Substitutions in a minibinder against a mycobacterial polyketide cyclase

The target is a polyketide cyclase from Mycobacterium.

Target sequence: MIGRPTYNRVQTYASDIVDVAAEDYWQLVTDWPAILDWMREEGRPVPLIRVELEAGHEVGRLPCTRNCHFDTRRLPVGIAVPECVPETLLHCDPVARFLYYNMEGEGPFGMRNYLATTEVDDLGDKRARVTFRGRFDLPADAPDAIVKPFIERIYDSIIHDIATTVAARAGVV

Starting binder sequence: MRRPPSEADIRLFNEYAEATDRYKETGSGEDYERALELYRRLLSNPAFREYAPIVNFLFNRFVLRRR

Predicted complex (target, then binder):
């Protein structure tokens, strides 16, 4: 008991309809290192400054790790983010448009055992439903009642940042 | 701060998060004013001093930008 950290399981969820074709969305969300092509930085607490694949990894082969580098020189009070967050794509089904990935080690807010899924459901008429789910263990002294709704709204912002970028690319003909 | 937010503090944060969602959906002046009122209450609450960046993210993204 003494010296052993206590963790609480947190589950996160966001889902929305986007006015872009499912396949176009899928192509961007599975372009694993391309986060800086679609991420809108406005209002985000910690800037993402660089993303590259792990040495020897490539898009289209599993496992595929993207190393997400954050600018931690000016960390806001209350937000702990590692300098590098490795996210590993472990499953990617282009027929079902379903993927899952994890993060090894310690992540934001001291979380561990992060596993997340993305689903892109074709609704026809160049519309899709995009669903993000996550699961992780949060240290008991971290405020899960604040972290959960924050992360869910980060998911919502990502769903729409990707969609906005897809729409902008499709408009160039 | 020195201790985690109280149950009342958590309720206030949840009301705020819901209000930012509502304004994002409606764009109405009434929903804007509610989100702004809750934003100011949270930022003046010492329990949220450490979480001001989270409070600001929700306002900037979903109220000021609506995305």
């Amino acid at each position: 008991m003494i010296g052993r950290p206590t963790y609480n399981r947190v589950q996160t969820y966001a889902s929305d309809i986007v006015d872009v074709a499912a396949e176009d969305y899928w192509q961007l969300v599975t372009d694993w290192p391309a986060i800086l092509d679609w991420m809108r930085e406005e209002g985000r607490p910690v800037p993402l400054i660089r993303v590259e694949l792990e040495a020897g990894h490539e898009v289209g082969r599993l496992p595929c790790t993207r190393n997400c580098h954050f600018d931690t020189r000016r960390l806001p009070v209350g937000i702990a983010v590692p300098e590098c967050v490795p996210e590993t794509l472990l499953h990617c089904d282009p027929v079902a448009r379903f993927l899952y990935y994890n993060m090894e080690g310690e992540g934001p807010f001291g979380m561990r055992n992060y596993l997340a899924t993305t689903e892109v459901d074709d609704l026809g008429d160049k519309r899709a439903r995009v669903t993000f789910r996550g699961r992780f263990d949060l240290p008991a002294d971290a405020p899960d009642a604040i972290v959960k709704p924050f992360i869910e709204r980060i998911y919502d912002s990502i769903i729409h940042d990707i969609a906005t970028t897809v729409a902008a690319r499709a408009g160039v003909v | 701060m020195r201790r985690p937010p109280s149950e009342a503090d958590i309720r206030l944060f949840n009301e705020y998060a819901e209000a930012t969602d509502r304004y994002k959906e409606t764009g109405s002046g009434e929903d804007y004013e509610r989100a702004l009122e809750l934003y100011r209450r949270l930022l003046s609450n010492p329990a949220f001093r450490e979480y001001a960046p989270i409070v600001n993210f929700l306002f900037n993204r979903f109220v000021l930008r609506r995305r």

All structures and binding effects here are computed predictions, so experiments might show something different.

The first variant carries Arg61→Met in the binder's third helix, and its modelled complex appears about as stable as that of the starting design. Arginine forms a salt bridge with target Asp161 and a hydrogen bond to the backbone of target Ser157, but it also sits near the positive charge of target Arg44. Methionine gives up those bonds and rests against target Gly43 and Arg44. Relief from repulsion may offset the lost attraction. The starting design remains the incumbent, the best design so far and the one on which the next variant is built.

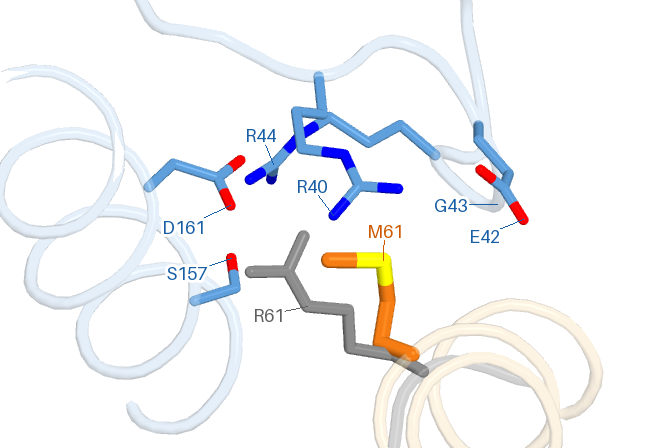
Arg61→Met, with the old side chain in gray, the new one in orange and target residues, including Gly43, Arg44, Ser157 and Asp161, in blue. Only one of the repeated predictions is pictured each time, with dashes for its possible hydrogen bonds; the text follows the consensus of the predictions, so the two can differ.

Arg67→Lys, when placed in the incumbent, leaves predicted binding about where it was. At the binder's C-terminus, arginine lies against target His160 and hydrogen-bonds to it, whereas lysine finds no lasting partner. Chain ends are often mobile, which may make their contacts worth little. Arg67 stays.

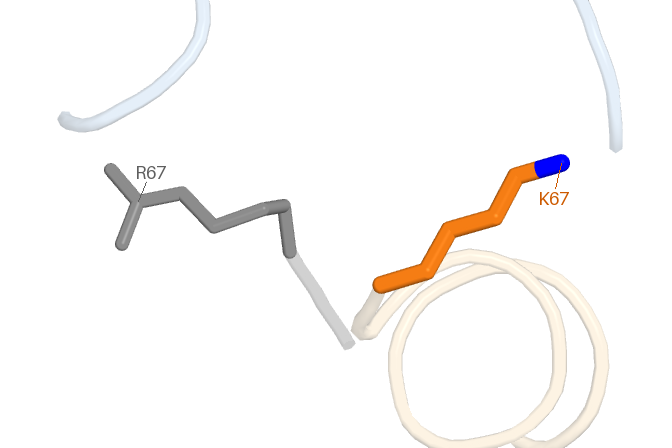
Arg67→Lys, with the old binder laid onto the new pose and no target residue near enough to draw.

The Phe57→Met variant shows a large loss of predicted affinity. From the third helix, the phenylalanine ring contacts target Arg44, Phe150, Arg153 and Ile154. With methionine, the binder cannot be placed reliably on the target, so there are no new contacts to interpret. A flexible chain may be a poor replacement for a broad, rigid ring, even though both are hydrophobic. Phe57 is retained.

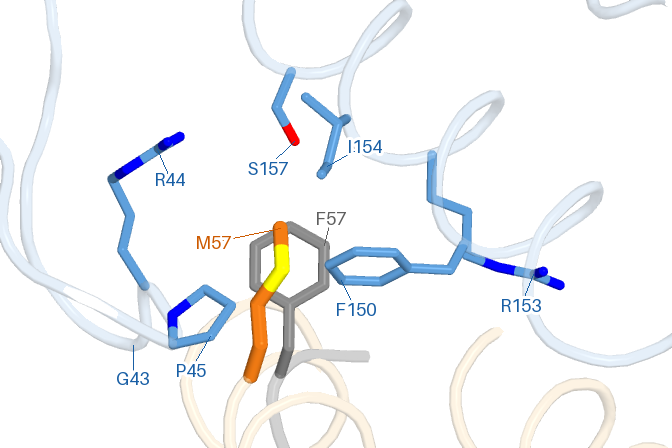
Phe57→Met among target residues including Arg44, Phe150, Arg153 and Ile154.

The Phe62→Leu variant's computed binding parallels the incumbent's. Phenylalanine at this third-helix position leans on target Arg153, and leucine loses that contact. Nearby, binder Arg61 leaves target Ser157 and Asp161 for Arg153, while binder Leu64 meets target Glu42. This end of the helix seems able to rearrange at little cost, and the substitution is not adopted.

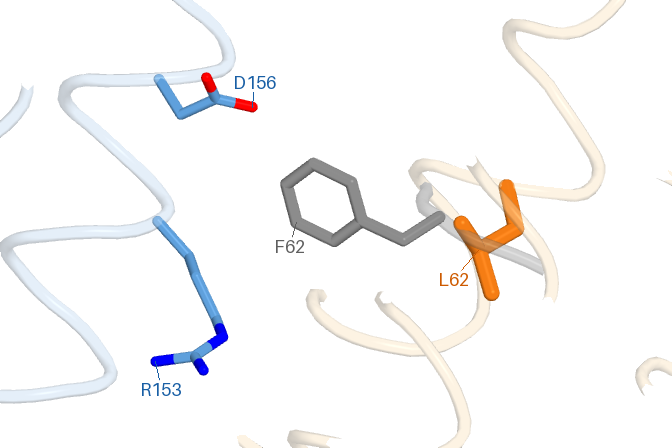
Phe62→Leu beside target Arg153 and Asp156.

If Asn14→Gln is tested, it is expected to come out ahead of the incumbent. Both amides, on the first helix, only graze target Ala145. The differences appear elsewhere: the backbone of binder Ala17 gains a hydrogen bond to target Arg153, and binder Phe62 reaches target Asp156. A small adjustment in how the binder sits may be responsible, since the glutamine's own contacts do not explain the gain. This variant becomes the incumbent.

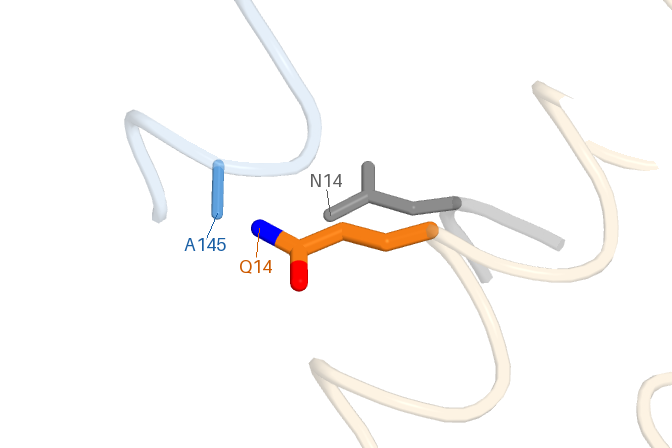
Asn14→Gln near target Ala145.

The Pro53→Phe variant's modelled grip on the target is tighter than before. Proline, early in the third helix, touches target Pro45 and Pro76. Phenylalanine keeps the Pro45 contact and extends to target Val46, Leu75, Phe109 and Phe150, a hydrophobic cluster well suited to a large nonpolar ring. Filling that space probably outweighs the losses elsewhere, which include the recently gained hydrogen bond from binder Ala17. Phe53 is carried forward with Gln14.

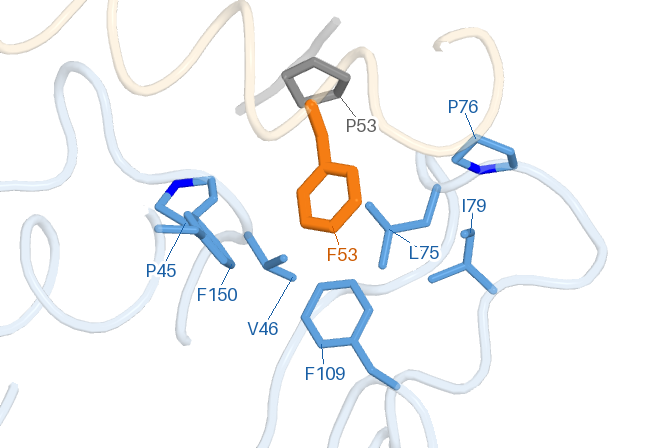
Pro53→Phe with target residues including Pro45, Val46, Leu75, Pro76, Phe109 and Phe150.

Carrying Pro5→Tyr, the predicted complex appears less stable than the incumbent's. Proline, in the binder's N-terminal loop, just brushes target Ile146. Tyrosine settles against target Pro143 and Ile146, but binder Ile10 loses its own contact with Ile146. The new ring may simply displace a better-fitting neighbor, so an added contact need not be a benefit. Pro5 stays.

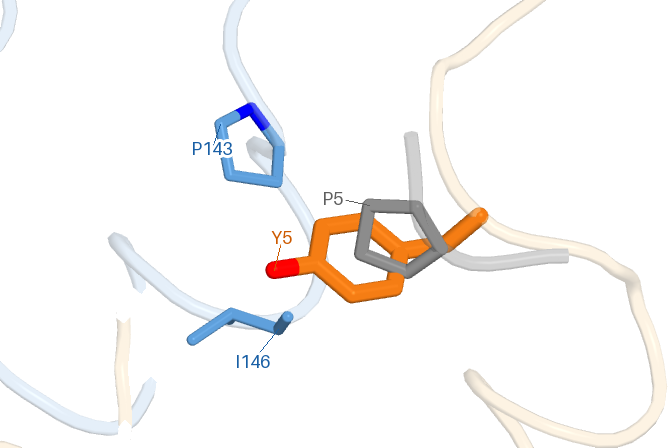
Pro5→Tyr next to target Pro143 and Ile146.

Placed in the incumbent, Phe62→Tyr leaves computed binding essentially unchanged. The ring still lies on target Arg153, and the added hydroxyl allows hydrogen bonds to that residue's backbone and to target Asp156. Such bonds replace ones that the same groups would make with water, which may explain why they bring no net gain. The incumbent keeps Phe62.

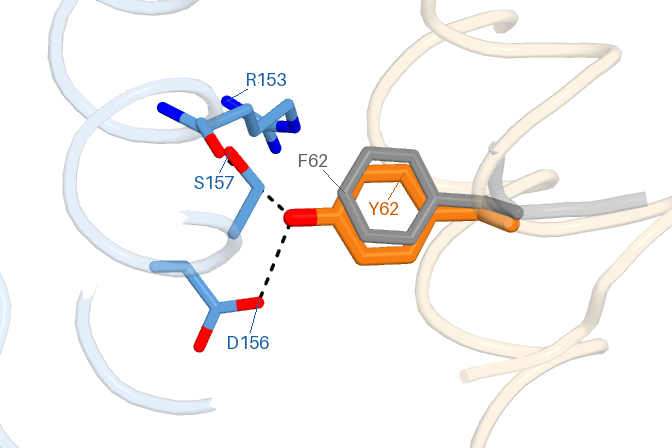
Phe62→Tyr with target Arg153, Asp156 and Ser157.

For Phe57→Ser, the prediction is a loss of affinity. In the incumbent, the ring spans target Gly43, Arg44 and Pro45 in a loop and target Phe150, Arg153 and Ile154 in a helix. Serine hydrogen-bonds to the Gly43 backbone and still touches Pro45 and Phe150, but it gives up the rest, and binder Phe53 slips off target Leu75. The new bond probably cannot repay the lost nonpolar surface, and the variant is dropped.

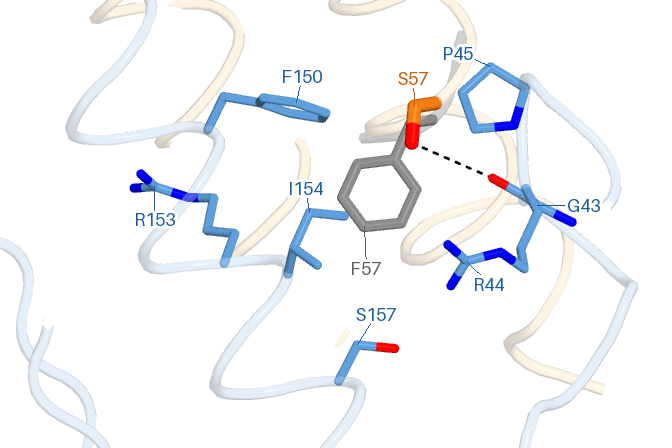
Phe57→Ser among target residues including Gly43, Pro45, Phe150 and Ile154.

In predicted binding, the Tyr51→Arg variant underperforms the incumbent. Either side chain touches target Pro143 from the loop before the binder's third helix. With arginine, however, binder Ile10 parts from target Ile146, which binder Pro5 now meets, and binder Phe53 parts from target Leu75. A charge beside this nonpolar patch may unsettle the surrounding packing. Tyr51 is retained.

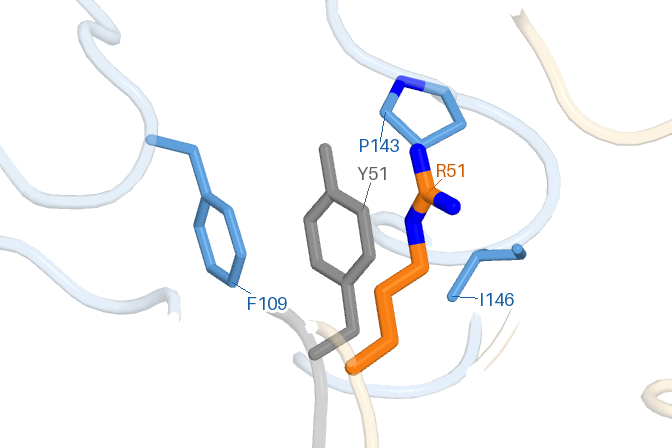
Tyr51→Arg near target Phe109, Pro143 and Ile146.

Were Arg65→Asp tested, it would be expected to finish level with the incumbent. Arginine, late in the third helix, lies near the like charge of target Arg40, while aspartate only skims target Glu42. Reversing the charge removes that repulsion, but binder Arg67 then approaches target Arg40, perhaps restoring it. The incumbent is unchanged.

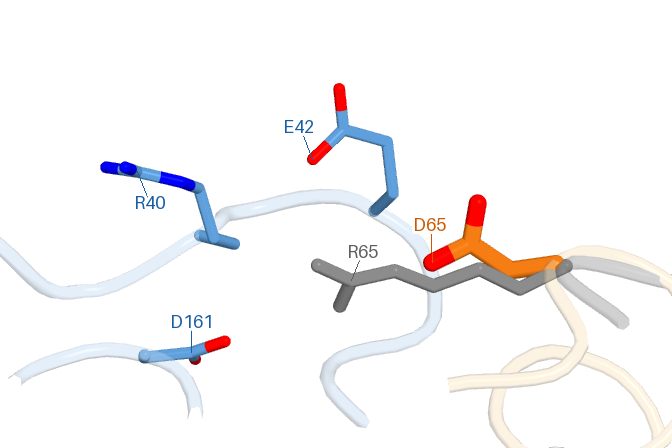
Arg65→Asp with target Arg40, Glu42 and Asp161.

With Glu50→Ser and Ile54→Lys together, the predicted grip is far looser than before. In the incumbent, the loop residue Glu50 rests on target Ile79, and Ile54 in the third helix nestles among target Phe109, Ile146 and Phe150. The variant yields no trustworthy bound structure. Burying a charged lysine among those hydrophobic residues is a plausible cause, although the effects of the two substitutions cannot be separated. Neither is kept.

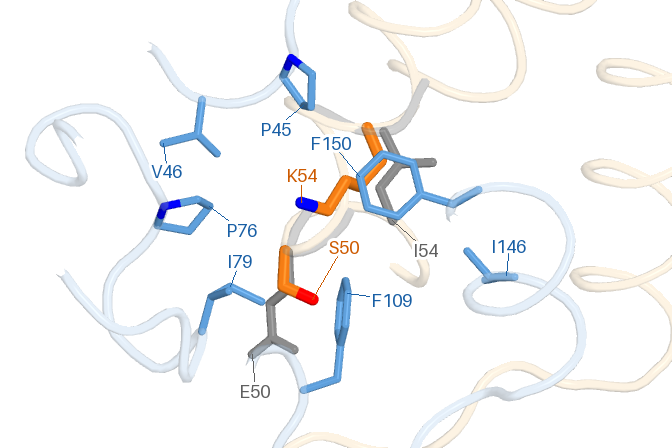
Ile54→Lys and Glu50→Ser, with the variant laid onto the earlier design's pose, near target residues including Ile79, Phe109, Ile146 and Phe150.

Carrying Phe48→Thr and Phe53→Tyr, the modelled complex appears much less stable than the incumbent's. Binder Phe48 reaches from a loop to target Ile146, a contact that threonine does not keep and that binder Ile10 also loses. Tyrosine at position 53 lies along target Pro45, Pro76 and Ile79, away from target Phe109 and Phe150. Its hydroxyl may be unwelcome in the hydrophobic cluster, the thinner cover on Ile146 may be costly, or both. The pair is discarded.

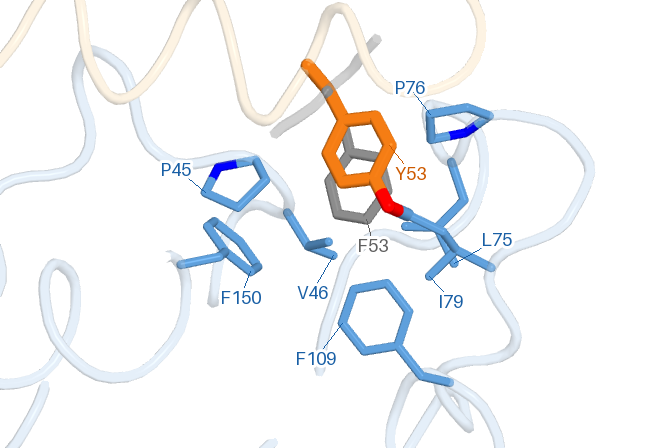
Phe53→Tyr with target residues including Pro45, Pro76, Ile79, Phe109 and Phe150.

Ile54→Leu and Phe57→Tyr, when placed in the incumbent, cause a large unfavorable shift in predicted binding. Leucine holds on to target Phe109 and Phe150 but misses target Ile146. Tyrosine gains a hydrogen bond to target Ser157 and loses contact with target Arg153, while binder Phe53 comes away from target Phe150. Both substitutions are conservative, which suggests that this region is sensitive to exact shape, though neither can be blamed alone. Ile54 and Phe57 stay.

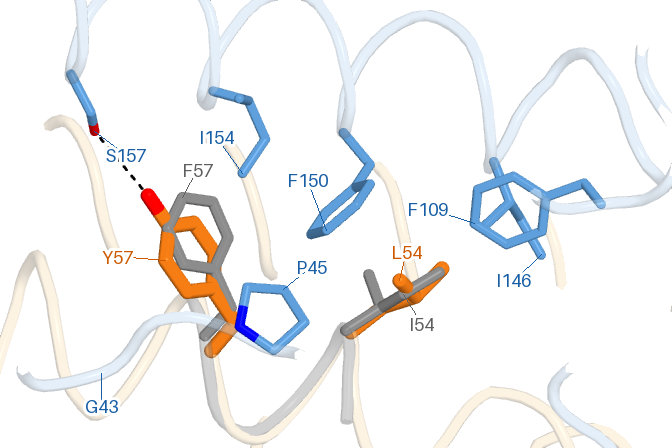
Phe57→Tyr and Ile54→Leu among target residues including Phe109, Ile146, Phe150 and Ser157.

Phe13→Leu brings a steep loss of predicted affinity. The phenylalanine, on the first helix, presses against target Ile146, and with leucine no dependable binding arrangement emerges. That contact alone hardly explains so large an effect. The ring might also brace the binder's helices against each other, but this is conjecture. Phe13 is retained.

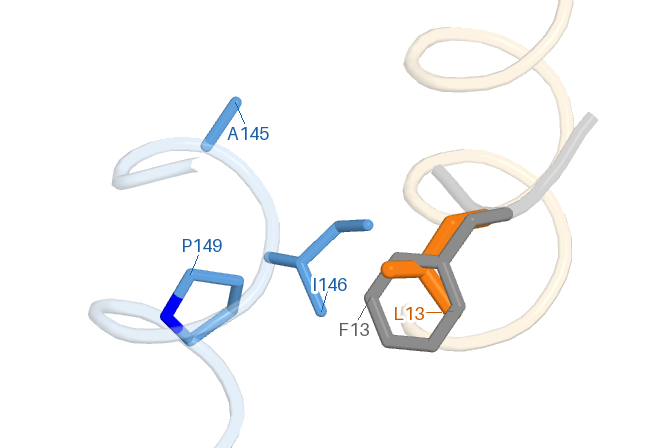
Phe13→Leu beside target Ala145, Ile146 and Pro149.

The Phe57→Met variant, now built on an incumbent containing Gln14 and Phe53, underperforms it by a wide margin in computed binding. This time the contacts can be read: methionine touches target Pro45, Phe150 and Ile154 but lacks the ring's contacts with target Gly43, Arg44 and Arg153. Phenylalanine seems better at bridging the target's loop and helix. Size is not the whole explanation, because the smaller serine costs less, possibly helped by its hydrogen bond to that loop. Phe57 again stays.

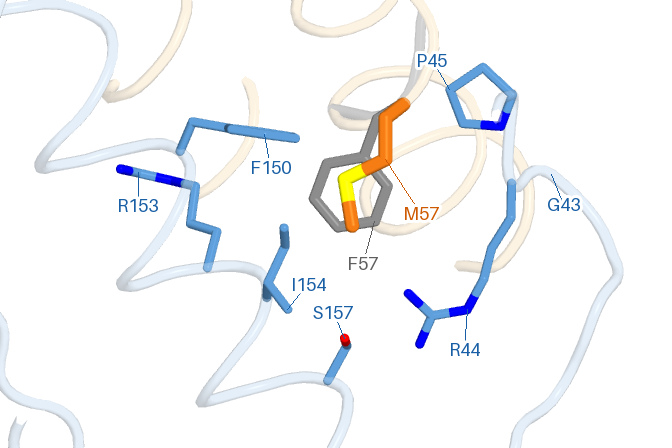
Phe57→Met with target residues including Gly43, Arg44, Pro45, Phe150 and Ile154.

If Glu50→Gln is tested, it is predicted to come out level with the incumbent. Glutamine rests on target Ile79 just as glutamate does, suggesting that the negative charge is dispensable. The binder's Ala17 backbone regains its hydrogen bond to target Arg153, and binder Tyr51 touches target Ile146, with no evident benefit. The substitution is not carried forward.

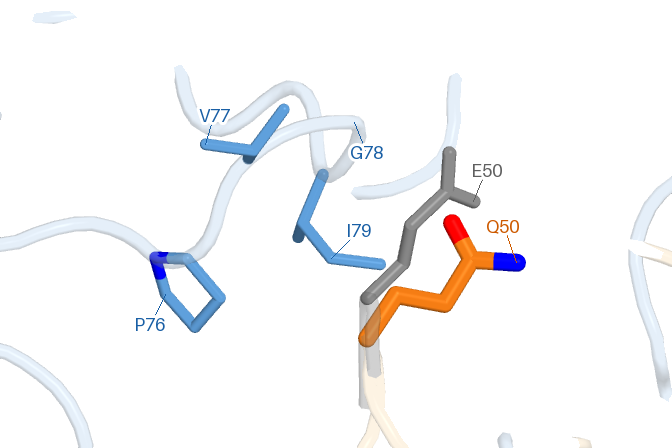
Glu50→Gln alongside target Pro76, Val77, Gly78 and Ile79.

With Ser6→Thr and Ala17→Val, the computed grip on the target is tighter than before. Position 6, in the N-terminal loop, makes no persistent contact with the target in either form. On the first helix, alanine scarcely reaches target Arg153, whereas valine fits against both Arg153 and target Pro149. Binder Tyr51 also picks up target Ile146. Valine's extra methyl groups plausibly fill a gap, but no variant isolates it, so the gain belongs to the pair. Both substitutions enter the incumbent.

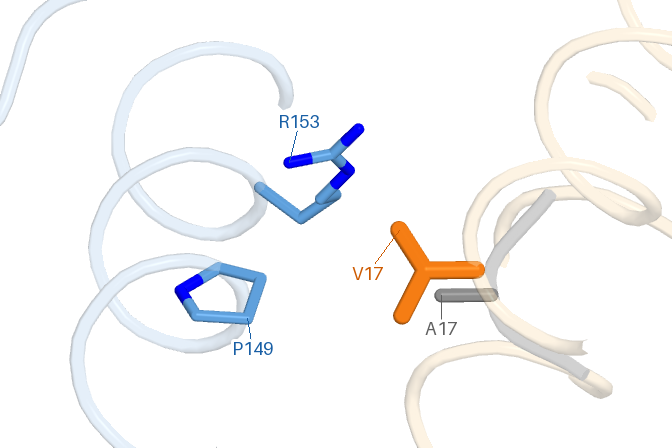
Ala17→Val next to target Pro149 and Arg153.

Carrying Phe13→Tyr and Ile54→Met, the predicted complex appears less stable than the incumbent's. Tyrosine keeps the contact with target Ile146, adds a hydrogen bond to its backbone and reaches target Pro149. Methionine, like leucine earlier at position 54, retains target Phe109 and Phe150 but loses Ile146. Isoleucine's branched shape may matter here, although a cost from the tyrosine cannot be excluded. Neither substitution is kept.

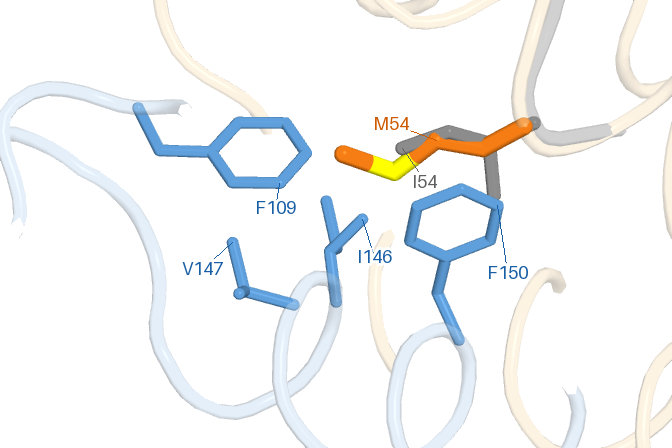
Ile54→Met among target Phe109, Ile146, Val147 and Phe150.

The best design overall combines Ser6→Thr, Asn14→Gln, Ala17→Val and Pro53→Phe. It is predicted to bind far better than the starting design, and its interface is modelled with confidence.

Final binder sequence: MRRPPTEADIRLFQEYVEATDRYKETGSGEDYERALELYRRLLSNPAFREYAFIVNFLFNRFVLRRR

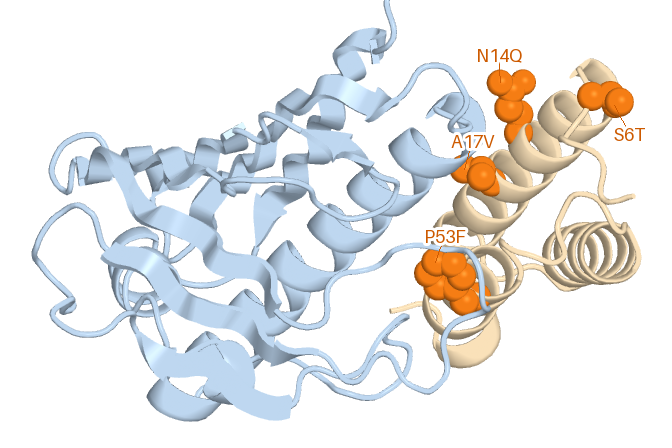
The whole final complex, with the target in pale blue, the binder in pale orange and the side chains that differ from the start as orange spheres.

Against this target, the predictions favor a closely fitted hydrophobic face on the binder's third helix. Phenylalanine at position 53 reaches target Pro45, Leu75, Phe109 and Phe150. Isoleucine at 54 joins target Phe109, Ile146 and Phe150, and phenylalanine at 57 spans the target's Gly43 to Pro45 loop and the helix bearing Phe150. Around this core, they favor keeping target Ile146 enclosed by binder Ile10 and the aromatic Phe13, Phe48 and Tyr51. They also favor glutamine at 14, for unclear reasons, and a compact nonpolar valine at 17, assessed only together with threonine at 6.

At the polar edge, binder Asp21 and Lys24 form salt bridges with target Arg153 and Asp156 respectively, though no variant probes their worth. Binder positions 61, 62, 65 and 67 tolerate the substitutions tried, and position 50 accepts glutamine, but neither extra hydrogen bonds nor altered charges at these sites improve predicted binding. The predictions argue against removing the rings at 13 and 57, adding a bulky ring at 5 or placing arginine at 51. On the less direct evidence of paired substitutions, they also discourage shrinking position 48, putting a charge or a different shape at 54, and adding hydroxyl groups to the rings at 13, 53 and 57.